Interviewer: One tryptophan stands out at this site, in a loop of the acylphosphatase from Glaciihabitans tibetensis, a small enzyme that breaks down acyl phosphates. The binder is a nanobody, numbered straight along its chain. Nothing here was measured: structures and outcomes alike are computed, and whether any design truly binds is unknown. The starting sequences are these.
Target: MAKNPRREETIRVIRKHAVVRGQVQGSGFRYYTQTEAIRRGLRGYVRDSADGSIEVEVEGDDTTVEDLIDWLKVGPTWAKVEKVEVAERLPSGRPGFHIL
Starting nanobody: QVQLVESGGGLVQAGGSLRLACIASGRTFSSYDMAWFRQAPGKEREFVAAIPKFGGGTYYGESVKGRFTISRDNAKNTVYLQMNRLKPEDTAVYFCAAKDVSGGRSSGYRPESFWGQGTQVTVSS

Predicted starting complex, target first:
């Protein structure tokens, strides 16, 4: 097998803004998201929004950020995710993943 | 399909500790994601803690993080909630909940939720 799927040029830092819609507040969603982000070495934040959605910003390695976004589309067991709206943001470099 | 019975509630002074247990009957406990929720009079039901069937750690509500610990013993079909440094604000009925997640969520799977009857925890000042 002559495959080299991993090269140093494929590592990119990106930041994404996600709005998670559905029956998602009150399900532990923010705490699951923080735990999953920290596990992946990602930075950013999560908060409940007044309209019932959950706002997530996540920053880090591009592949790892995409994996977290894919996780948000399913969400924790106790939530029902209906839609995840994603937009690009500029990386900030701020450390940690915070519940606001 | 599964029945959940909570125990270990009671009256405790602020700063004290309680350990809740939830025993599952009917089916193998190891196939379920397990959680504790609580509800105080006049308030919405609140997420407390969760422990999935697969490894990957535990999840806590912000108000209990660092004070409560969820654990499970699959051999005894039991999930536990160790509650330390209890506050009057922790006063509530505590419910054990289960979902069978063996079918996953991404393929249209809709797991049924099972709930216990709850156990009262009262924290006096």
């Amino acid at each position: 097998m002559a495959k080299n799927p991993r090269r140093e040029e494929t590592i990119r830092v990106i930041r994404k803004h996600a709005v998670v819609r559905g029956q998602v507040q009150g399900s532990g969603f923010r705490y699951y998201t923080q735990t999953e982000a920290i596990r992946r070495g990602l930075r950013g934040y999560v908060r409940d929004s007044a309209d019932g959605s959950i706002e997530v910003e996540v920053e880090g390695d591009d592949t790892t950020v995409e994996d977290l976004i894919d996780w948000l589309k399913v969400g924790p067991t106790w939530a029902k995710v209906e839609k995840v709206e994603v937009a690009e943001r500029l990386p900030s470099g701020r450390p940690g993943f915070h519940i606001l | 399909q599964v029945q959940l019975v909570e125990s270990g509630g009671g009256l405790v002074q602020a700063g004290g500790s309680l350990r809740l247990a939830c025993i599952a009957s009917g089916r193998t406990f190891s196939s379920y994601d397990m959680a504790w929720f609580r509800q105080a009079p006049g308030k919405e039901r609140e997420f407390v803690a969760a422990i999935p069937k697969f490894g990957g750690g535990t999840y806590y509500g912000e108000s209990v993080k660092g004070r409560f610990t969820i654990s499970r013993d699959n051999a005894k079909n039991t999930v536990y909630l160790q509650m330390n440094r209890l506050k009057p604000e922790d006063t509530a009925v505590y419910f054990c909940a289960a979902k069978d997640v063996s079918g996953g969520r991404s393929s249209g799977y809709r797991p049924e939720s099972f709930w216990g009857q709850g156990t009262q925890v009262t924290v006096s000042s």
Where is that tryptophan, and what does the nanobody put around it?

Designer: It is W78 of the target. In the starting model, the nanobody's A35, F37, A97 and K99 all pack against it. Next door, the nanobody's D33 hydrogen-bonds to the target's T77. A second patch lies along a target helix, where the nanobody's F47, A50 and Y59 meet Y31, Y32 and T35, and Y59 also hydrogen-bonds to E36 and R39. I call the best design so far the template; each mutant is compared with it and replaces it only if it is predicted to do better.

Interviewer: Start in CDR1, with A to V at position 35. What happens?

Designer: Computed binding goes down, so the template stays as it is. A35 is a small side chain lying against the target's W78. With valine there, the model no longer settles on a placement it trusts, so the new contacts can't be read. A likely reason is size: valine is bulkier, and the space beside the tryptophan may be tight.

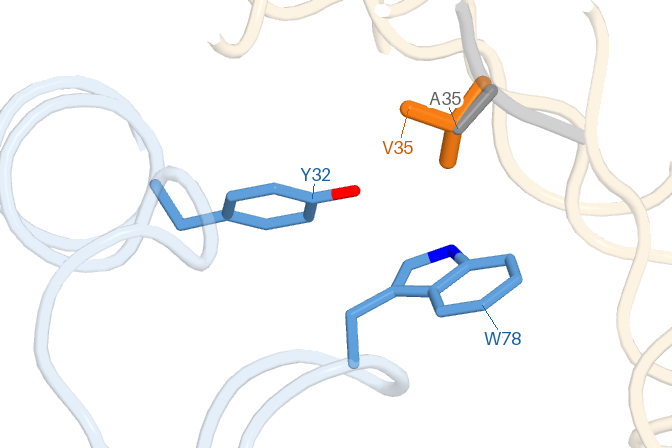
A to V at position 35, with the old side chain in gray, the new one in orange and the target's Y32 and W78 in blue. In every panel, a dashed line is a polar contact in that particular model; some don't hold up in repeat predictions, and the text doesn't count them.

Interviewer: Next, CDR2: A to W at position 50.

Designer: Predicted affinity falls, and the swap is dropped. The template's A50 packs on Y32, in the target's helix. The mutant has no reliable modelled pose. Tryptophan is vastly larger than alanine, so crowding against Y32 is the plausible explanation.

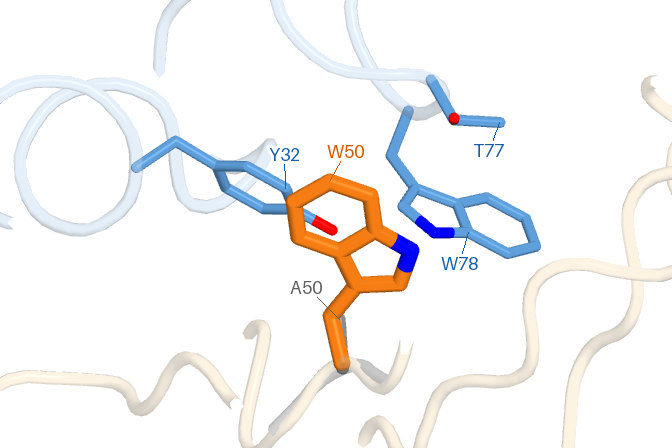
A to W at position 50, laid onto the template's pose, near the target's Y32, T77 and W78.

Interviewer: Also in CDR2, Y to D at position 59?

Designer: That one lowers computed binding too, and the template is unchanged. Y59 does several jobs: it packs on the target's Y32 and T35 and hydrogen-bonds to E36 and R39. The aspartate mutant gives no dependable pose. Aspartate lacks the aromatic ring and brings a negative charge near E36, which is also negative; losing the ring's packing probably matters, even with R39 close by.

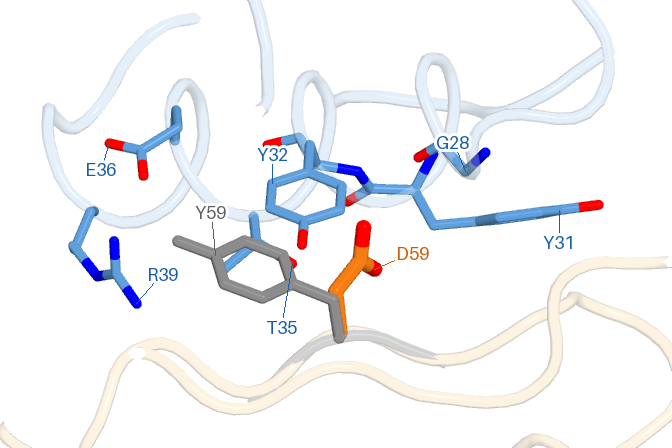
Y to D at position 59, laid onto the template's pose, near the target's G28, Y31, Y32, T35, E36 and R39.

Interviewer: Staying in that loop, F to G at position 54.

Designer: Computed binding goes up, and the glycine joins the template. The contacts don't explain it. Neither F54 nor G54 holds a steady contact with the target, and the mutant even loses a hydrogen bond from the backbone of the nanobody's G56 to the target's R39. One guess is that a large greasy side chain with no partner is little loss, but that is only a guess.

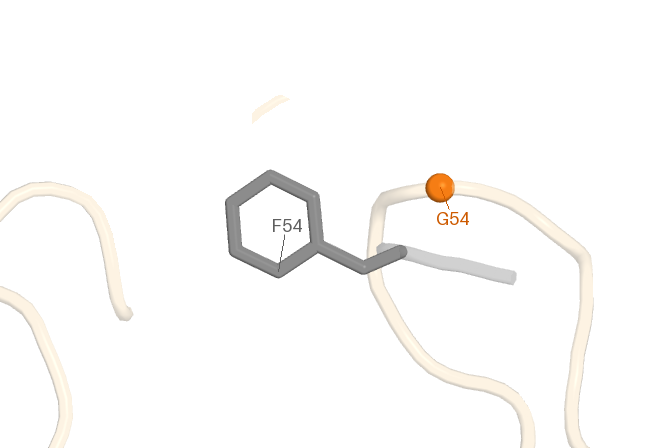
F to G at position 54, with no target residue close enough to be drawn.

Interviewer: In CDR3, A to L at position 97?

Designer: Predicted affinity falls a long way, and A97 stays. This alanine packs on the target's W78, as A35 does. The leucine mutant has no trustworthy pose. The inference is again one of size: leucine is much bulkier than alanine where the nanobody sits against the tryptophan.

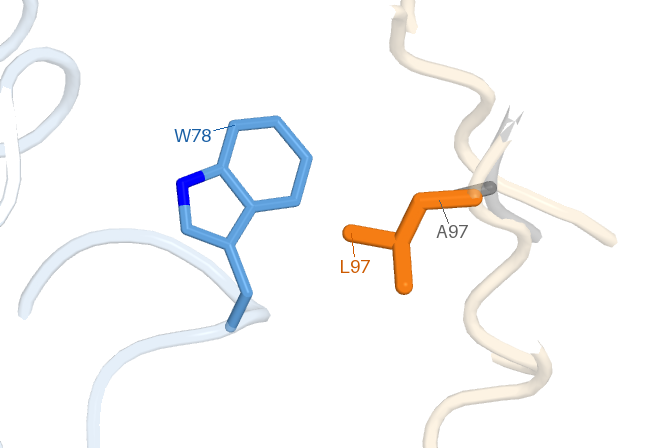
A to L at position 97, beside the target's W78.

Interviewer: Back to CDR1, with D to K at position 33.

Designer: A large drop in computed binding, so the template keeps its aspartate. D33 hydrogen-bonds to the target's T77 and packs on it. Lysine reverses the charge and is longer, and the model finds no confident placement. Losing the acidic group beside T77 is the likely cost.

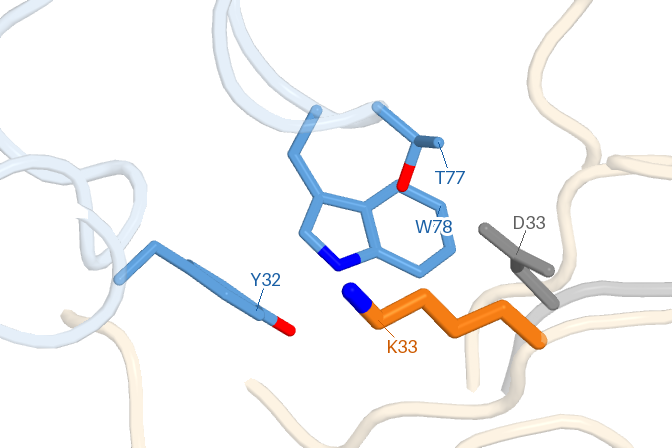
D to K at position 33, near the target's Y32, T77 and W78.

Interviewer: Now a mutant with three swaps: T to D at position 58 in CDR2, and A to I at position 97 and R to L at position 105 in CDR3.

Designer: Together they send predicted affinity sharply down, and none is kept. In the template, T58 only grazes the target's T35 and R39, A97 packs on W78, and R105 packs on V74 and hydrogen-bonds to the backbone of G75. No reliable pose emerges for the mutant. The bulkier residue at 97 and the lost arginine may both hurt, but the trio can't say which does.

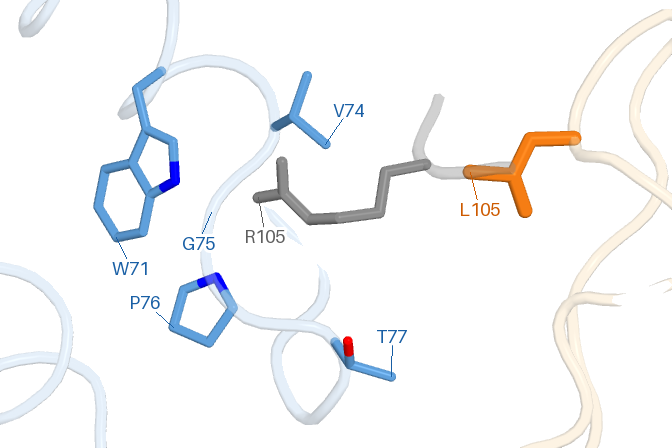
R to L at position 105, laid onto the template's pose, near the target's W71, V74, G75, P76 and T77.

Interviewer: Another trio: G to L at position 55 in CDR2, with D to S at position 100 and R to L at position 110 in CDR3.

Designer: Computed binding goes down, and the template holds. None of the three original residues has a steady contact with the target at this stage, and the mutant's pose is not dependable. So the contacts leave the drop unexplained, and no single swap can be blamed.

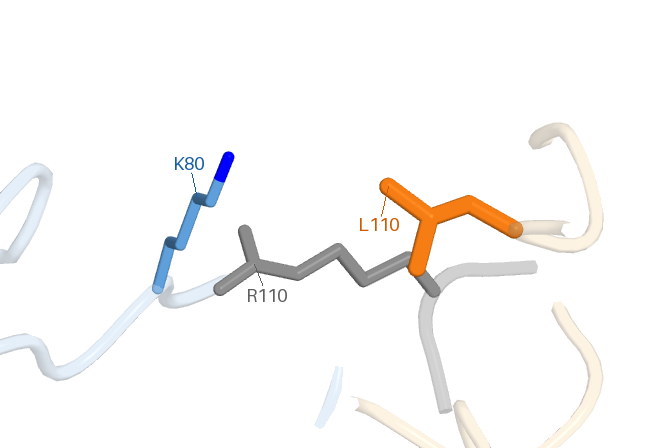
R to L at position 110, near the target's K80.

Interviewer: And G to S at position 57 in CDR2, with K to F at position 99 and G to S at position 103 in CDR3?

Designer: Here too predicted affinity falls, and all three are set aside. The template's G57 makes a backbone hydrogen bond to the target's R39. K99 packs on T77 and W78 and hydrogen-bonds to the backbone of T77, while G103 has no steady contact. The mutant's pose is unreliable, so whether the phenylalanine or one of the serines does the damage stays open.

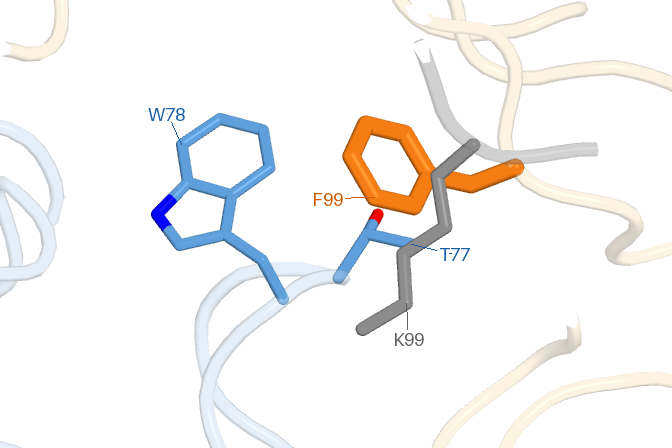
K to F at position 99, near the target's T77 and W78.

Interviewer: Late in CDR3, S to Y at position 113.

Designer: This swap costs a great deal of computed binding, and the serine remains. S113 makes only a slight contact with the target's W78. With tyrosine the model can't place the nanobody with confidence. Tyrosine is far larger than serine, so lack of room is a fair inference.

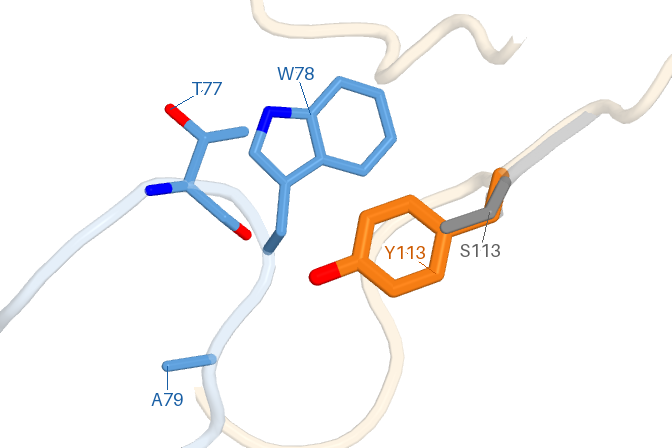
S to Y at position 113, laid onto the template's pose, near the target's T77, W78 and A79.

Interviewer: Position 99 on its own, then: K to I.

Designer: Predicted affinity rises by a large margin, and I99 enters the template. The lysine's hydrogen bond to the backbone of T77 is gone, but the isoleucine still packs on the target's T77 and W78. Elsewhere, the nanobody's G108 gains a backbone-to-backbone hydrogen bond with V81, and R110 now hydrogen-bonds to Q23 and to the backbone of W78. A greasy side chain probably suits the tryptophan better than a charged one.

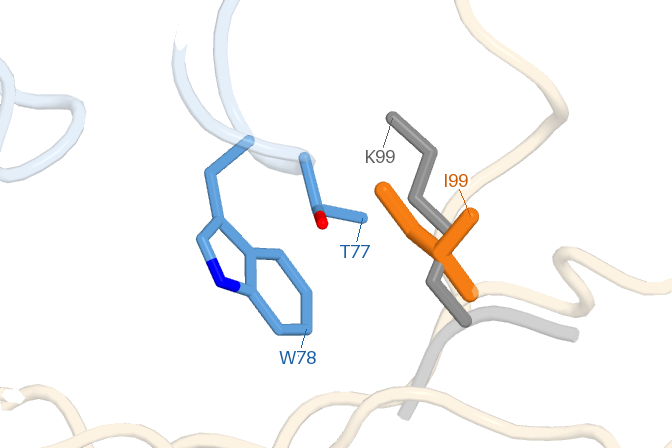
K to I at position 99, near the target's T77 and W78.

Interviewer: With that in place, G to N at position 57 in CDR2, plus P to G at position 111 and E to D at position 112 in CDR3.

Designer: Computed binding hardly moves, so the template stands. The new N57 hydrogen-bonds to the target's R39 and packs on it, where G57 only brushed it. Positions 111 and 112 have no steady contact before or after. Meanwhile R110 gains contacts with T77 and the backbone of A79, while R105 loses its contacts with V74, G75 and T77. These gains and losses may roughly cancel.

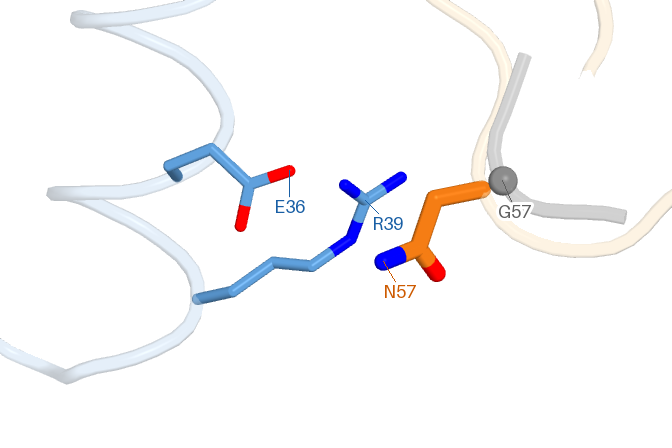
G to N at position 57 in the triple mutant, near the target's E36 and R39.

Interviewer: What about G to N at position 57 alone?

Designer: No real change in predicted affinity, and the glycine is retained. Asparagine makes the same new contacts with the target's R39, a hydrogen bond and some packing. A polar side chain fits there, but the extra contact seems to buy little, perhaps because this spot is at the edge of the interface.

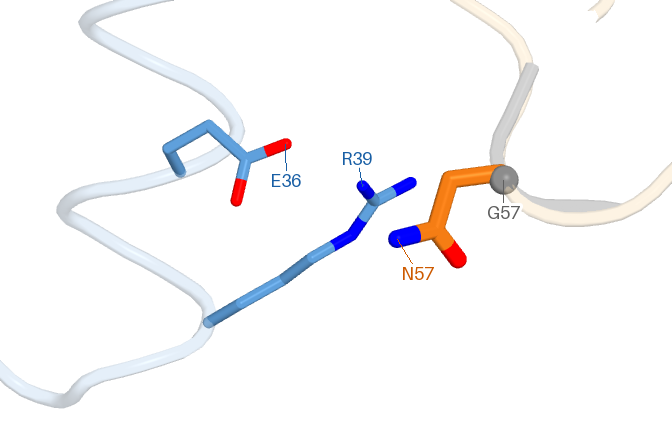
G to N at position 57 as a single swap, near the target's E36 and R39.

Interviewer: Another combination: P to D at position 52 and G to D at position 56 in CDR2, with S to T at position 113 in CDR3.

Designer: Computed binding climbs, and all three swaps are carried forward. T113 now packs on the target's W78, where the template's serine had no steady contact. The two aspartates touch nothing steadily, and neither did the residues they replace. Threonine's extra methyl group may help against the tryptophan, but since the swaps came together, the credit can't be assigned.

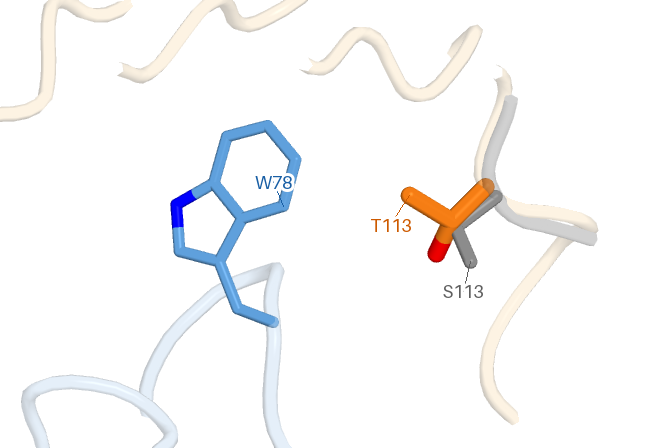
S to T at position 113, near the target's W78.

Interviewer: Return to position 33, this time D to F.

Designer: Predicted affinity drops steeply, and the aspartate stays. In the current template D33 hydrogen-bonds to the target's T77 and packs on both T77 and W78. Phenylalanine is aromatic but can't make a side-chain hydrogen bond, and the mutant has no solid pose. As with lysine, the acidic group is gone.

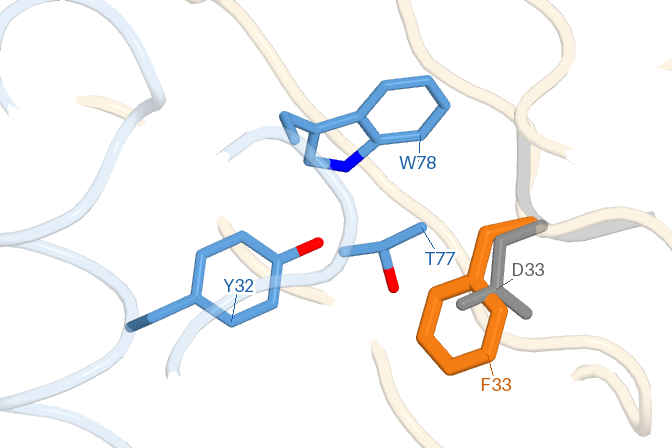
D to F at position 33, laid onto the template's pose, near the target's Y32, T77 and W78.

Interviewer: R to K at position 110?

Designer: Computed binding is about level, so the arginine is kept. R110 hydrogen-bonds to the target's Q23 and to the backbone of W78, and packs on W78, A79 and K80. Lysine keeps the packing but loses both hydrogen bonds. Those bonds therefore seem to add little, and a positive charge is evidently tolerated beside K80, which is positive too.

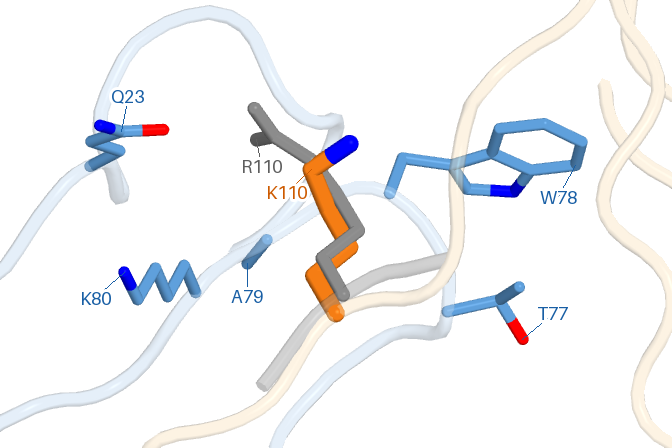
R to K at position 110, near the target's Q23, T77, W78, A79 and K80.

Interviewer: Position 35 once more, with A to I.

Designer: A steep fall in predicted affinity, and the alanine remains. It packs on the target's W78, and the isoleucine mutant yields no pose worth trusting. Isoleucine is larger still than valine, so the tight-space reading covers both swaps.

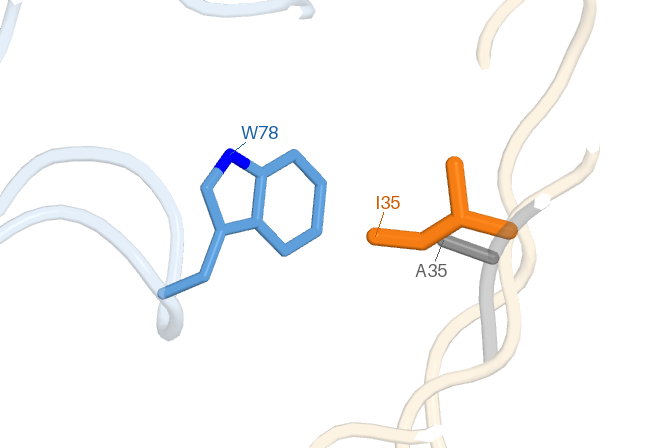
A to I at position 35, beside the target's W78.

Interviewer: And D to T at position 33?

Designer: Computed binding goes far down, and the template is unchanged. Threonine is polar and can form hydrogen bonds, yet it has no negative charge, and the model finds no confident pose. Lysine, phenylalanine and threonine share one thing: none is an acid. That points to the charge of D33, next to the target's T77, as what matters.

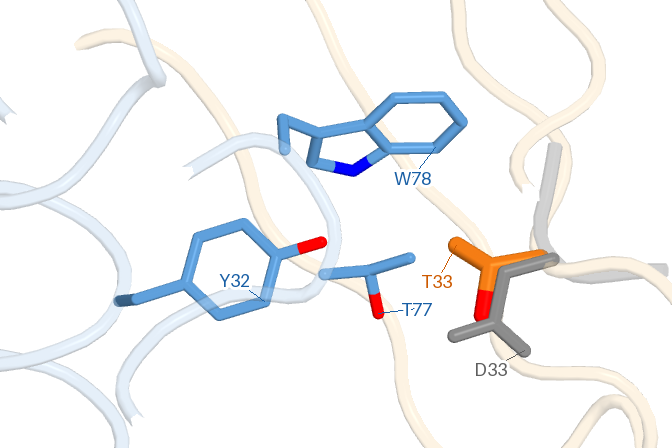
D to T at position 33, laid onto the template's pose, near the target's Y32, T77 and W78.

Interviewer: So which design comes out best overall?

Designer: The template as it now stands, with D52, G54, D56, I99 and T113. Its predicted affinity is far above that of the starting nanobody, and its modelled interface is a confident one.
Final nanobody: QVQLVESGGGLVQAGGSLRLACIASGRTFSSYDMAWFRQAPGKEREFVAAIDKGGDGTYYGESVKGRFTISRDNAKNTVYLQMNRLKPEDTAVYFCAAIDVSGGRSSGYRPETFWGQGTQVTVSS

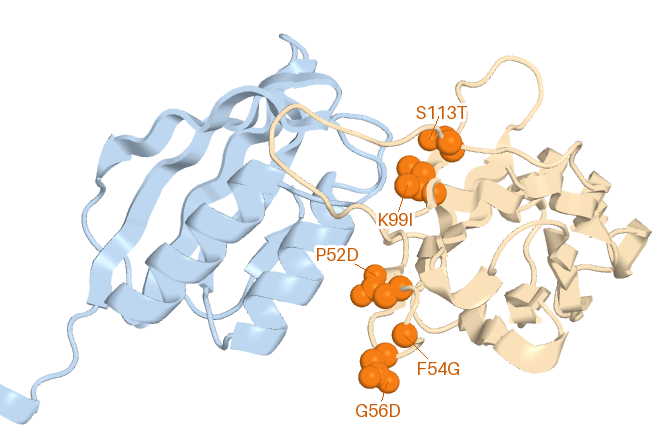
The whole final complex, with the target in pale blue, the nanobody in pale orange and the side chains that differ from the start as orange spheres.

Interviewer: What does this target want from a binder?

Designer: Above all, a close fit around the target's W78. The predictions favor small alanines at nanobody positions 35 and 97: valine and isoleucine at 35 and leucine at 97 all lower computed binding. At 99 they favor greasy isoleucine over lysine; phenylalanine was tried only alongside other swaps, so it remains an open question. At 113 tyrosine looks too big, while threonine appears only in a favorable trio.

Beside the tryptophan, T77 calls for an acid: every replacement tried for D33 is predicted to be much worse. On the helix, the predictions favor a small residue at 50, against Y32, and a tyrosine at 59, which can both pack on Y32 and T35 and hydrogen-bond to E36 and R39.

The edges are more forgiving. Arginine and lysine do equally well at 110, and asparagine at 57 reaches R39 without a predicted gain. R105 is worth keeping for its contacts with V74, G75 and T77, though its loss was only tested in company. Glycine at 54 is favored for reasons the contacts don't show, and the separate value of the aspartates at 52 and 56 is unknown. What to avoid is bulk against W78 or Y32, and the loss of the acid facing T77.